# A minibinder against an Lrp family regulator

The target is a DNA-binding transcriptional regulator of the Lrp family, from Eubacteriales.

Target sequence: MIDDLELLRLIENNARLSSEEIAVMLGTTAADVEAEIKRLKDENIILGYNTIINWEKKAPDNCIGMIEVRITPVKNKGYDHIAQILSKYDKVTACYLMSGGFDLMIIYEDRTLRDIATFVTEKIATMEGVLSTTTHFILKKYKANGIIYDNPNSDDRQAIIL

Starting binder: GKKKLSKKEKKEVEKMMEKAADAALEYIEENGSKGISKEEIEEILEEFLDEAYRLLEKGDLTLEDVVVLFLSDLGFSASEIEKILDMLFQ

Structure prediction before any mutation:
């Protein structure tokens, strides 16, 4: 019997592990691992795999904005409708329902800061039900999705500071 | 909400944008040319001011964010903008 939490933690840390490697780590067979992964995908527990790329180093025309969205209170949870519409934009890479002073947090990525501002003014602020927006330009990404992007100790000479 | 800027508020915006242009020029002097001249920066600033007022009146961007957008239009990277903001506000 495979421990699903342990399997998920292994895959979360390294999605490129083979079924054979996972089987050794869990003390089971590759066939059992493959069957369990398929079951977890069928149940929408494993949603997909992604590669984390430091685009700032490869193509510096990758800009990120965080947009606060405030929505008119409505009986039928108007934020769900707006969130579904906004989530369909490929360049919207995150959409969260928030506690506190605004309703949705949107992460939007584009080539320039002007493109981000234009998307907000033309696509978000014009939507029925949107009361206001506040846009924050992300100037530097230190860490995201558990990955450190700008590590000051990562130069080629590597100073040992512990 | 949305609010039209007063004449006094527009003068304050103009003053801040001029300081931003000066900081950009100082940055270029210290760190090398971006391929943009002082005259080009001043021309872009003049064209940008009406948009700066509109952006602020919409309430989406703060004045600092409008400065960031202006510096981006001049061709500065996010890292360079961070340094120019330090010069401007320190």
């Amino acid at each position: 019997m495979i421990d699903d939490l342990e399997l998920l933690r292994l895959i979360e840390n390294n999605a490129r592990l083979s079924s054979e490697e996972i089987a050794v780590m869990l003390g089971t067979t590759a066939a059992d691992v493959e069957a369990e992964i398929k079951r977890l995908k069928d149940e929408n527990i494993i949603l997909g795999y992604n590669t984390i790329i430091n685009w700032e180093k490869k193509a510096p025309d990758n800009c990120i904005g965080m947009i606060e969205v405030r929505i008119t209170p409505v009986k039928n949870k108007g934020y769900d409708h707006i969130a579904q519409i906004l989530s369909k934009y490929d360049k919207v890479t995150a959409c969260y329902l928030m506690s506190g002073g605004f309703d949705l947090m949107i992460i939007y990525e584009d080539r320039t800061l002007r493109d981000i501002a234009t998307f907000v003014t033309e696509k978000i602020a014009t939507m029925e039900g949107v009361l206001s927006t506040t846009t924050h330009f992300i100037l530097k990404k230190y860490k995201a999705n558990g990955i450190i992007y700008d590590n000051p100790n990562s130069d080629d000479r590597q100073a040992i500071i512990l | 909400g949305k609010k039209k800027l007063s004449k006094k508020e527009k003068k304050e915006v103009e003053k801040m944008m001029e300081k931003a242009a000066d900081a950009a020029l100082e940055y270029i002097e210290e760190n090398g040319s971006k391929g943009i001249s002082k005259e080009e920066i001043e021309e872009i600033l003049e064209e940008f001011l009406d948009e700066a007022y509109r952006l602020l009146e919409k309430g989406d961007l703060t004045l600092e964010d409008v400065v960031v957008l202006f510096l981006s239009d001049l061709g500065f990277s996010a890292s360079e903008i961070e340094k120019i903001l330090d010069m401007l506000f320190q």

All structures and binding outcomes here are computed predictions, untested by experiment.

## The binder's loop and nearby helices

Round 1 tried L61D+I81F. The binder's loop residue L61 rested on target T135 and F137, while I81 in helix 4 only grazed target L113. I'd call the pair a heavy loser for predicted binding. No reliable pose emerged. A carboxylate against an aromatic ring is a plausible cause, though the bulkier F81 may have contributed.

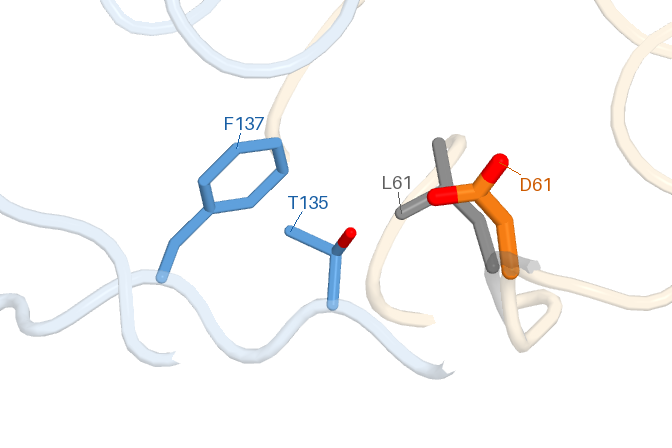
L61D laid onto the starting pose near target T135 and F137, with the old side chain gray, the new one orange and target residues blue. In every panel, a dashed line is a polar contact in that particular model; the text goes by what most predictions agree on, which may be fewer bonds.

Round 2 made D60Q. Binder D60 hydrogen-bonded to target T133, T134 and T135 and lay against the last two. Carrying D60Q, the modelled complex appeared more stable, and this became the parent, the design on which later changes were built. Q60 kept only a backbone-to-backbone hydrogen bond with T135, but binder G59 gained a backbone bond to T134, and binder L69 reached target A117 and F137. Giving up the aspartate's contacts may have let the binder seat better overall.

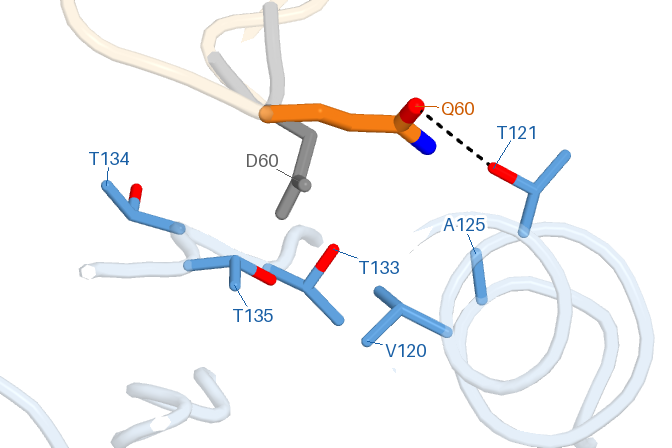
D60Q beside target T133, T134 and T135.

Round 3 tested Q60L+V68E. Binder Q60 made that backbone bond, and V68 in helix 3 touched target F137 and L139. The pair was predicted to destabilize the complex severely. It gave no trustworthy pose. I suspect the charge introduced beside two hydrophobic residues, but the leucine's effect could not be separated.

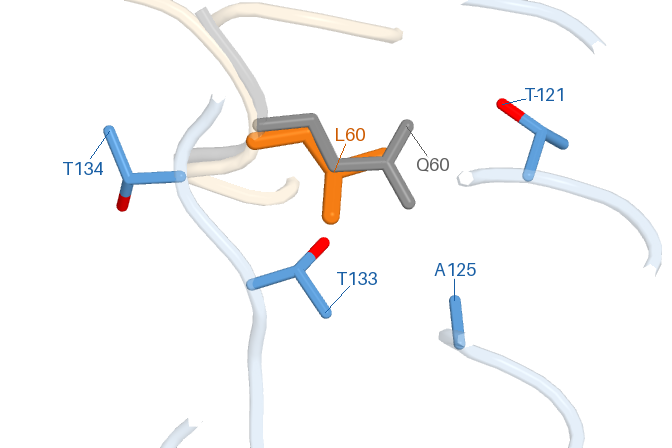
Q60L laid onto the parent's pose near target T121, A125, T133 and T134.

Round 4 introduced A78P, early in the binder's helix 4, where alanine touched target L139. The variant probably bound better, by prediction, and became the parent. P78 kept L139 and added target C63. Proline is often comfortable in a helix's first turn, and its ring likely supplied extra nonpolar surface.

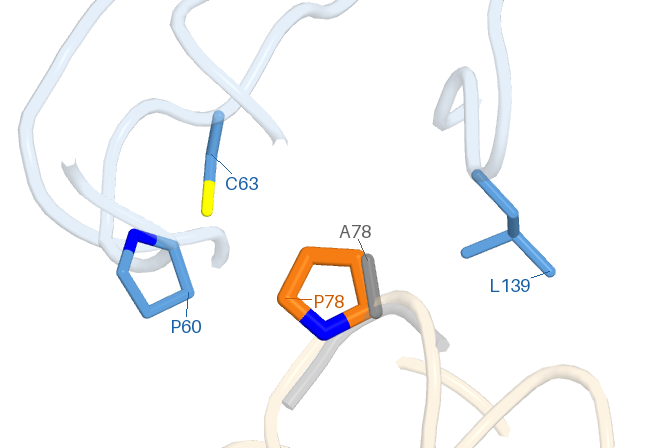
A78P with target P60, C63 and L139.

## The salt bridges to target R114

Round 5 tried E51A+D73Y. Binder E51 in helix 2 and D73 in helix 3 each formed a salt bridge with target R114. Taken together, the changes appeared to disfavor predicted binding strongly. The binder could not be placed with confidence, presumably because the arginine had lost both countercharges.

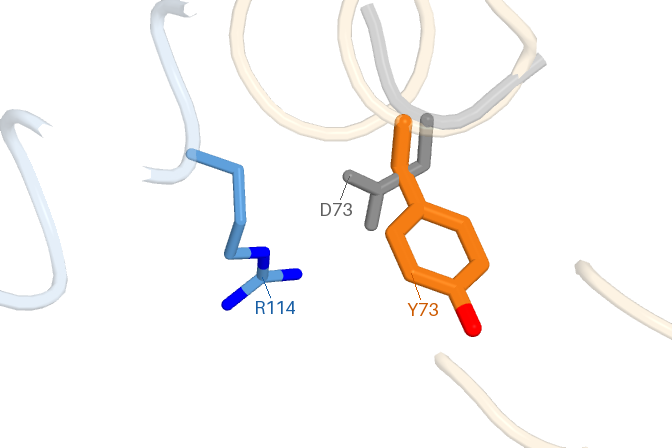
D73Y laid onto the parent's pose at target R114.

Round 6 replaced the same two acids through E51R+D73G. Binding-wise, the variant was predicted to be badly impaired. Again there was no dependable pose. Besides removing both bridges, it would have set a positive charge near R114 and put a flexible glycine in a helix. Neither round showed whether one acid would suffice.

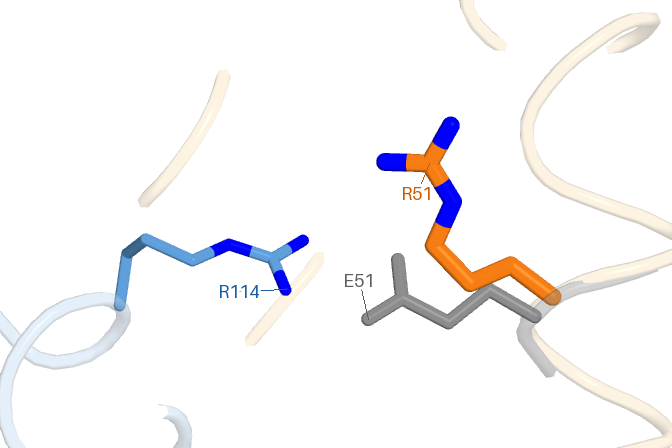
E51R laid onto the parent's pose at target R114.

## Around target F137, L139 and the adjoining strand

Round 7 made V68A+S72G in helix 3, where binder V68 touched target F137 and L139, and S72 touched target L113. I'd call this pair a winner for predicted binding, and it became the parent. A68 only brushed L113 and F137, and G72 had no consistent contact. However, binder P78 now reached target D61, and binder E82 reached L139. Trimming helix 3 may have let helix 4 settle closer, though neither change was tested alone.

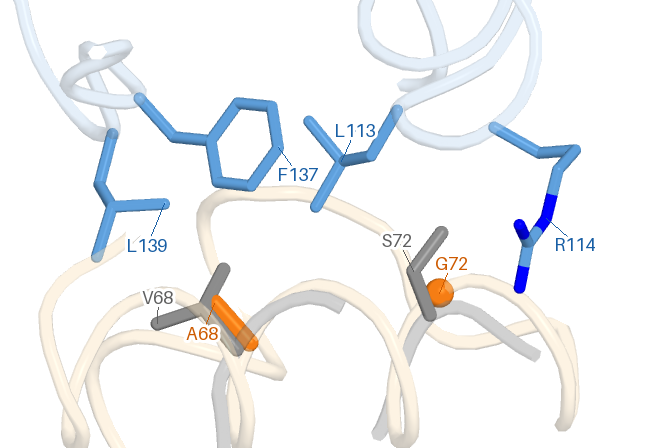
V68A+S72G facing target L113, R114, F137 and L139.

Round 8 tested E82D, shortening the binder glutamate that now lay against target L139. Carrying E82D, the complex appeared far less stable in the prediction. No convincing pose remained. The charge was the same, so the glutamate's extra methylene probably mattered, either for covering the leucine or because glutamate favors a helix more than aspartate does.

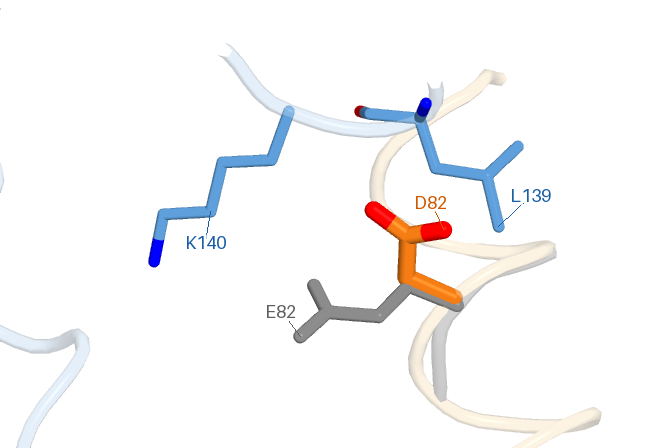
E82D laid onto the parent's pose near target L139 and K140.

Round 9 combined Q60N+S77I, both in binder loops. Q60 made its backbone bond to target T135, and S77 touched target D61. The computed outcome was a sharply destabilized complex. Its pose was too uncertain to read. Isoleucine would be a poor neighbor for an aspartate, and asparagine resembles the short D60 already discarded, so either could have been responsible.

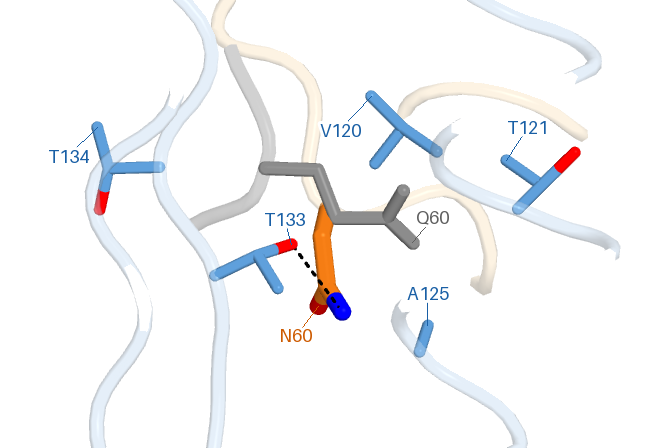
Q60N near target T121, A125, T133 and T134.

Round 10 tried D65N. Binder D65, in helix 3, lay against target F137 and hydrogen-bonded to its backbone. The variant probably bound worse in the model. N65 still touched F137 but lost the hydrogen bond. Binder L69 also slipped off F137, although binder A68 settled onto it and binder I81 onto target L113. The carboxylate was likely the better acceptor for the target's backbone NH.

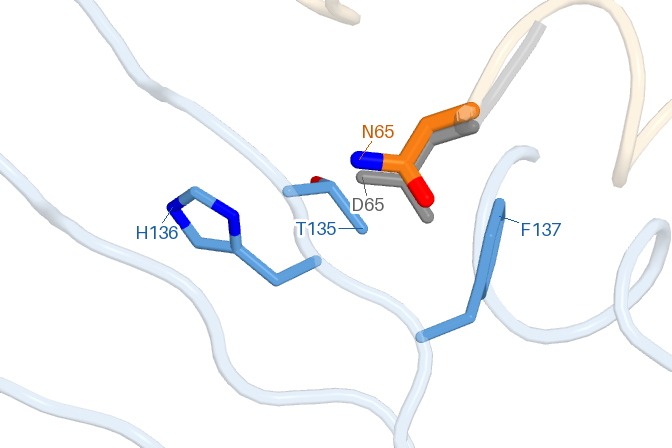
D65N beside target T135, H136 and F137.

Round 11 made G59T+L61E. Binder G59 had a backbone bond to target T134, and L61 covered target T135 and F137. Together, the changes appeared to weigh heavily against predicted binding. T59 merely grazed target T133, while E61 touched T135 and bonded to its backbone but left F137. Binder Q60 lost its backbone bond, and D65 lost both its links to F137. One new hydrogen bond apparently could not make up for a displaced loop, whichever change displaced it.

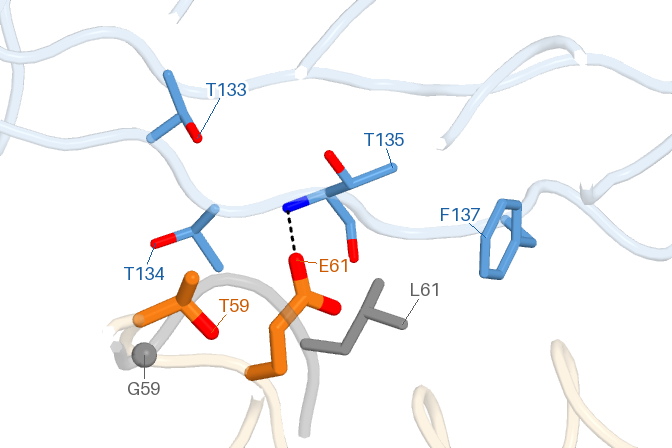
G59T+L61E along target T133, T134, T135 and F137.

Round 12 tested L61S+P78I. Binder L61 sat on target T135 and F137, and P78 on target D61, C63 and L139. Predicted binding was greatly impaired. S61 hardly reached T135, and I78 kept L139 but traded its other partners for target L113. Binder L85 replaced I81 against L139. Serine was probably too small to cover F137, and helix 4 seemed to have shifted too.

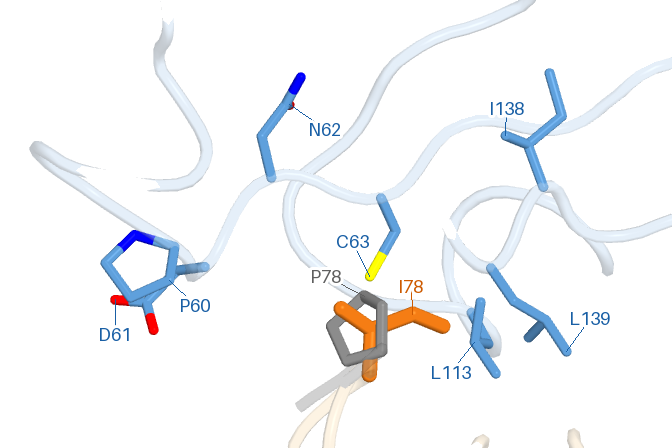
P78I among target D61, C63, L113 and L139.

Round 13 tried D65Y+P78V, replacing the binder's hydrogen-bond partner for the F137 backbone and its proline against target D61, C63 and L139. I'd call this a major loser for predicted binding. Y65 bonded to the backbone of target L113 and touched L113, T135 and F137, while V78 only skimmed D61 and C63. Binder Q60 gained contacts with target A125 and T133, but G59 lost its bond, and binder L61 and L69 both left F137. The tyrosine may have crowded them out, with the loss of proline a possible second cost.

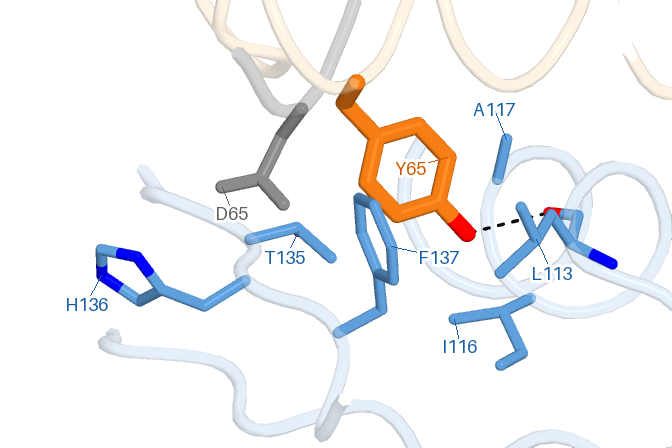
D65Y near target L113, T135, H136 and F137.

## Helix 3 and the binder's loops

Round 14 made E51H+L69Q. Binder E51 paired with target R114, and L69 nestled among target L113, R114, A117 and F137. Carrying both changes, the modelled complex appeared much less stable. No pose was well supported. Losing a salt bridge and putting an amide into a largely nonpolar site could each have hurt.

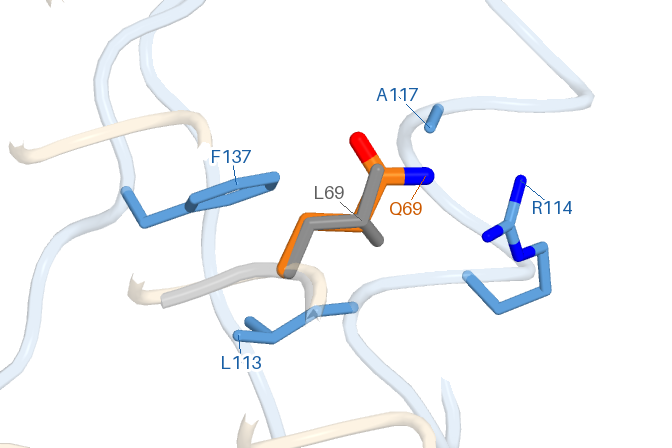
L69Q laid onto the parent's pose among target L113, R114, A117 and F137.

Round 15 tested G35D, at a binder loop position with no lasting target contact. The change left the predicted complex essentially as stable as before and was not kept. D35 found no steady partner either, presumably lying too far from the target to matter.

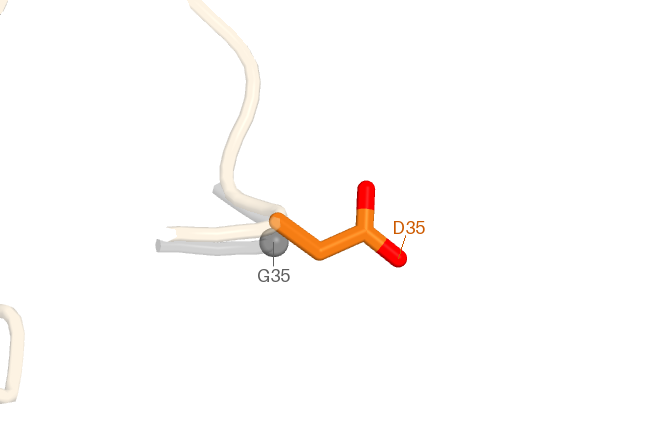
G35D, with no target residue near enough to draw.

Round 16 combined L61M+S77N. Binder L61 rested on target T135 and F137, and S77 touched target D61. The variant was predicted to bind better and became the parent. M61 kept both of the leucine's contacts, and N77 added a hydrogen bond to target D61. Binder D65 also gained target H136, and binder I81 gained target L113. Methionine likely preserved the nonpolar cover while asparagine supplied a donor for the acid, but the credit belongs to the pair.

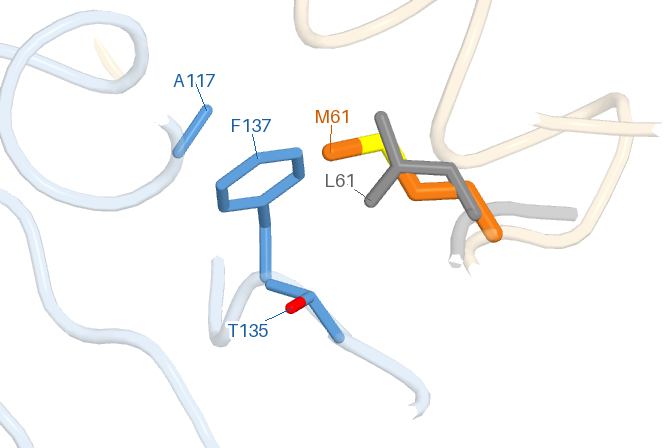
L61M with target A117, T135 and F137.

Round 17 tried L69W+D73W. Binder L69 contacted target L113, R114, A117 and F137, and D73 bridged to R114. As a pair, these appeared strongly unfavorable for predicted binding. No credible pose was found. Two indole rings were probably too bulky for this face of helix 3, and a salt bridge was gone as well.

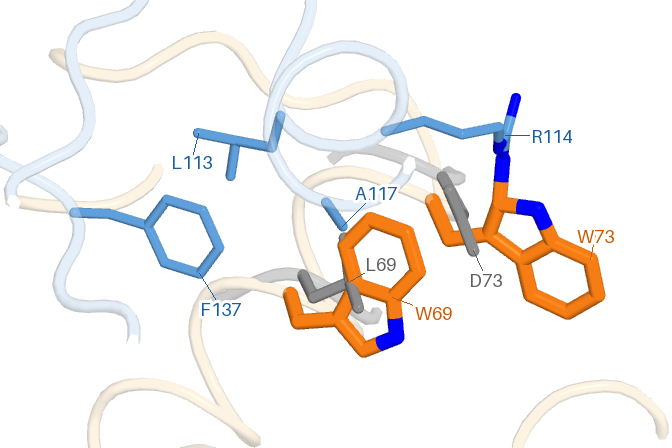
L69W+D73W laid onto the parent's pose against target L113, R114, A117 and F137.

Round 18 made L69E, changing only that leucine with its four target neighbors. Binding-wise, the variant was severely impaired in the prediction. It had no settled pose. Although R114 was close, burying a carboxylate against L113, A117 and F137 probably cost more than any attraction could repay.

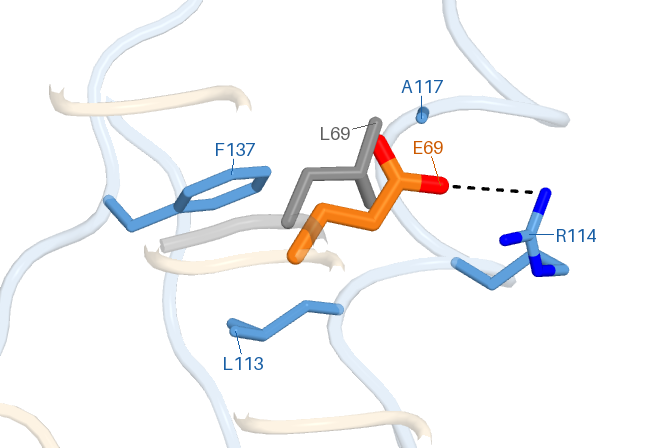
L69E laid onto the parent's pose among target L113, R114, A117 and F137.

## What this target wants

The best design came from round 16 and carried D60Q+L61M+V68A+S72G+S77N+A78P. Its modelled interface was confident, and its predicted binding was far better than the starting design's.

Final binder: GKKKLSKKEKKEVEKMMEKAADAALEYIEENGSKGISKEEIEEILEEFLDEAYRLLEKGQMTLEDVVALFLGDLGFNPSEIEKILDMLFQ

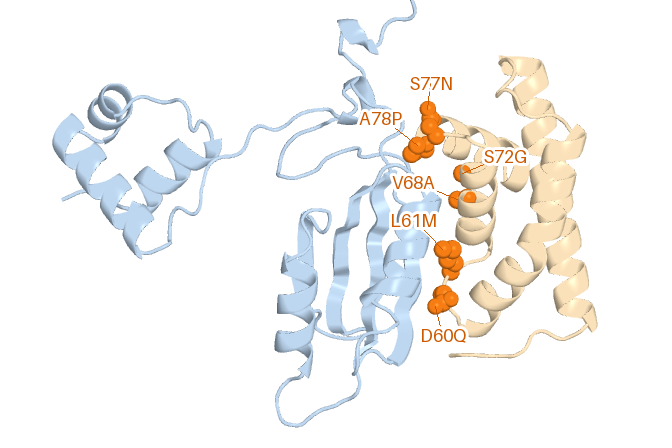
The final complex, with the target pale blue, the binder pale orange and side chains that differ from the start as orange spheres.

The predictions favored nonpolar binder residues around target F137: methionine or leucine at 61, and leucine at 69, which also reached target L113, R114 and A117. Around these, they favored binder E51 and D73 paired with target R114, D65 bonded to the F137 backbone, and G59 and Q60 making backbone bonds to target T134 and T135.

Over target L139, the preferred binder arrangement was P78, I81 and the full length of E82, with N77 bonded to target D61. Small residues at binder 68 and 72 were favored as a pair.

The clearest things to avoid, each predicted to hurt on its own, were an acid at binder 69, a shorter acid at 82 and an amide at 65. Paired changes also argued, less directly, against polar residues at 61, aromatic bulk on the contact face of helix 3, branched replacements for P78 and removing the acids beside target R114.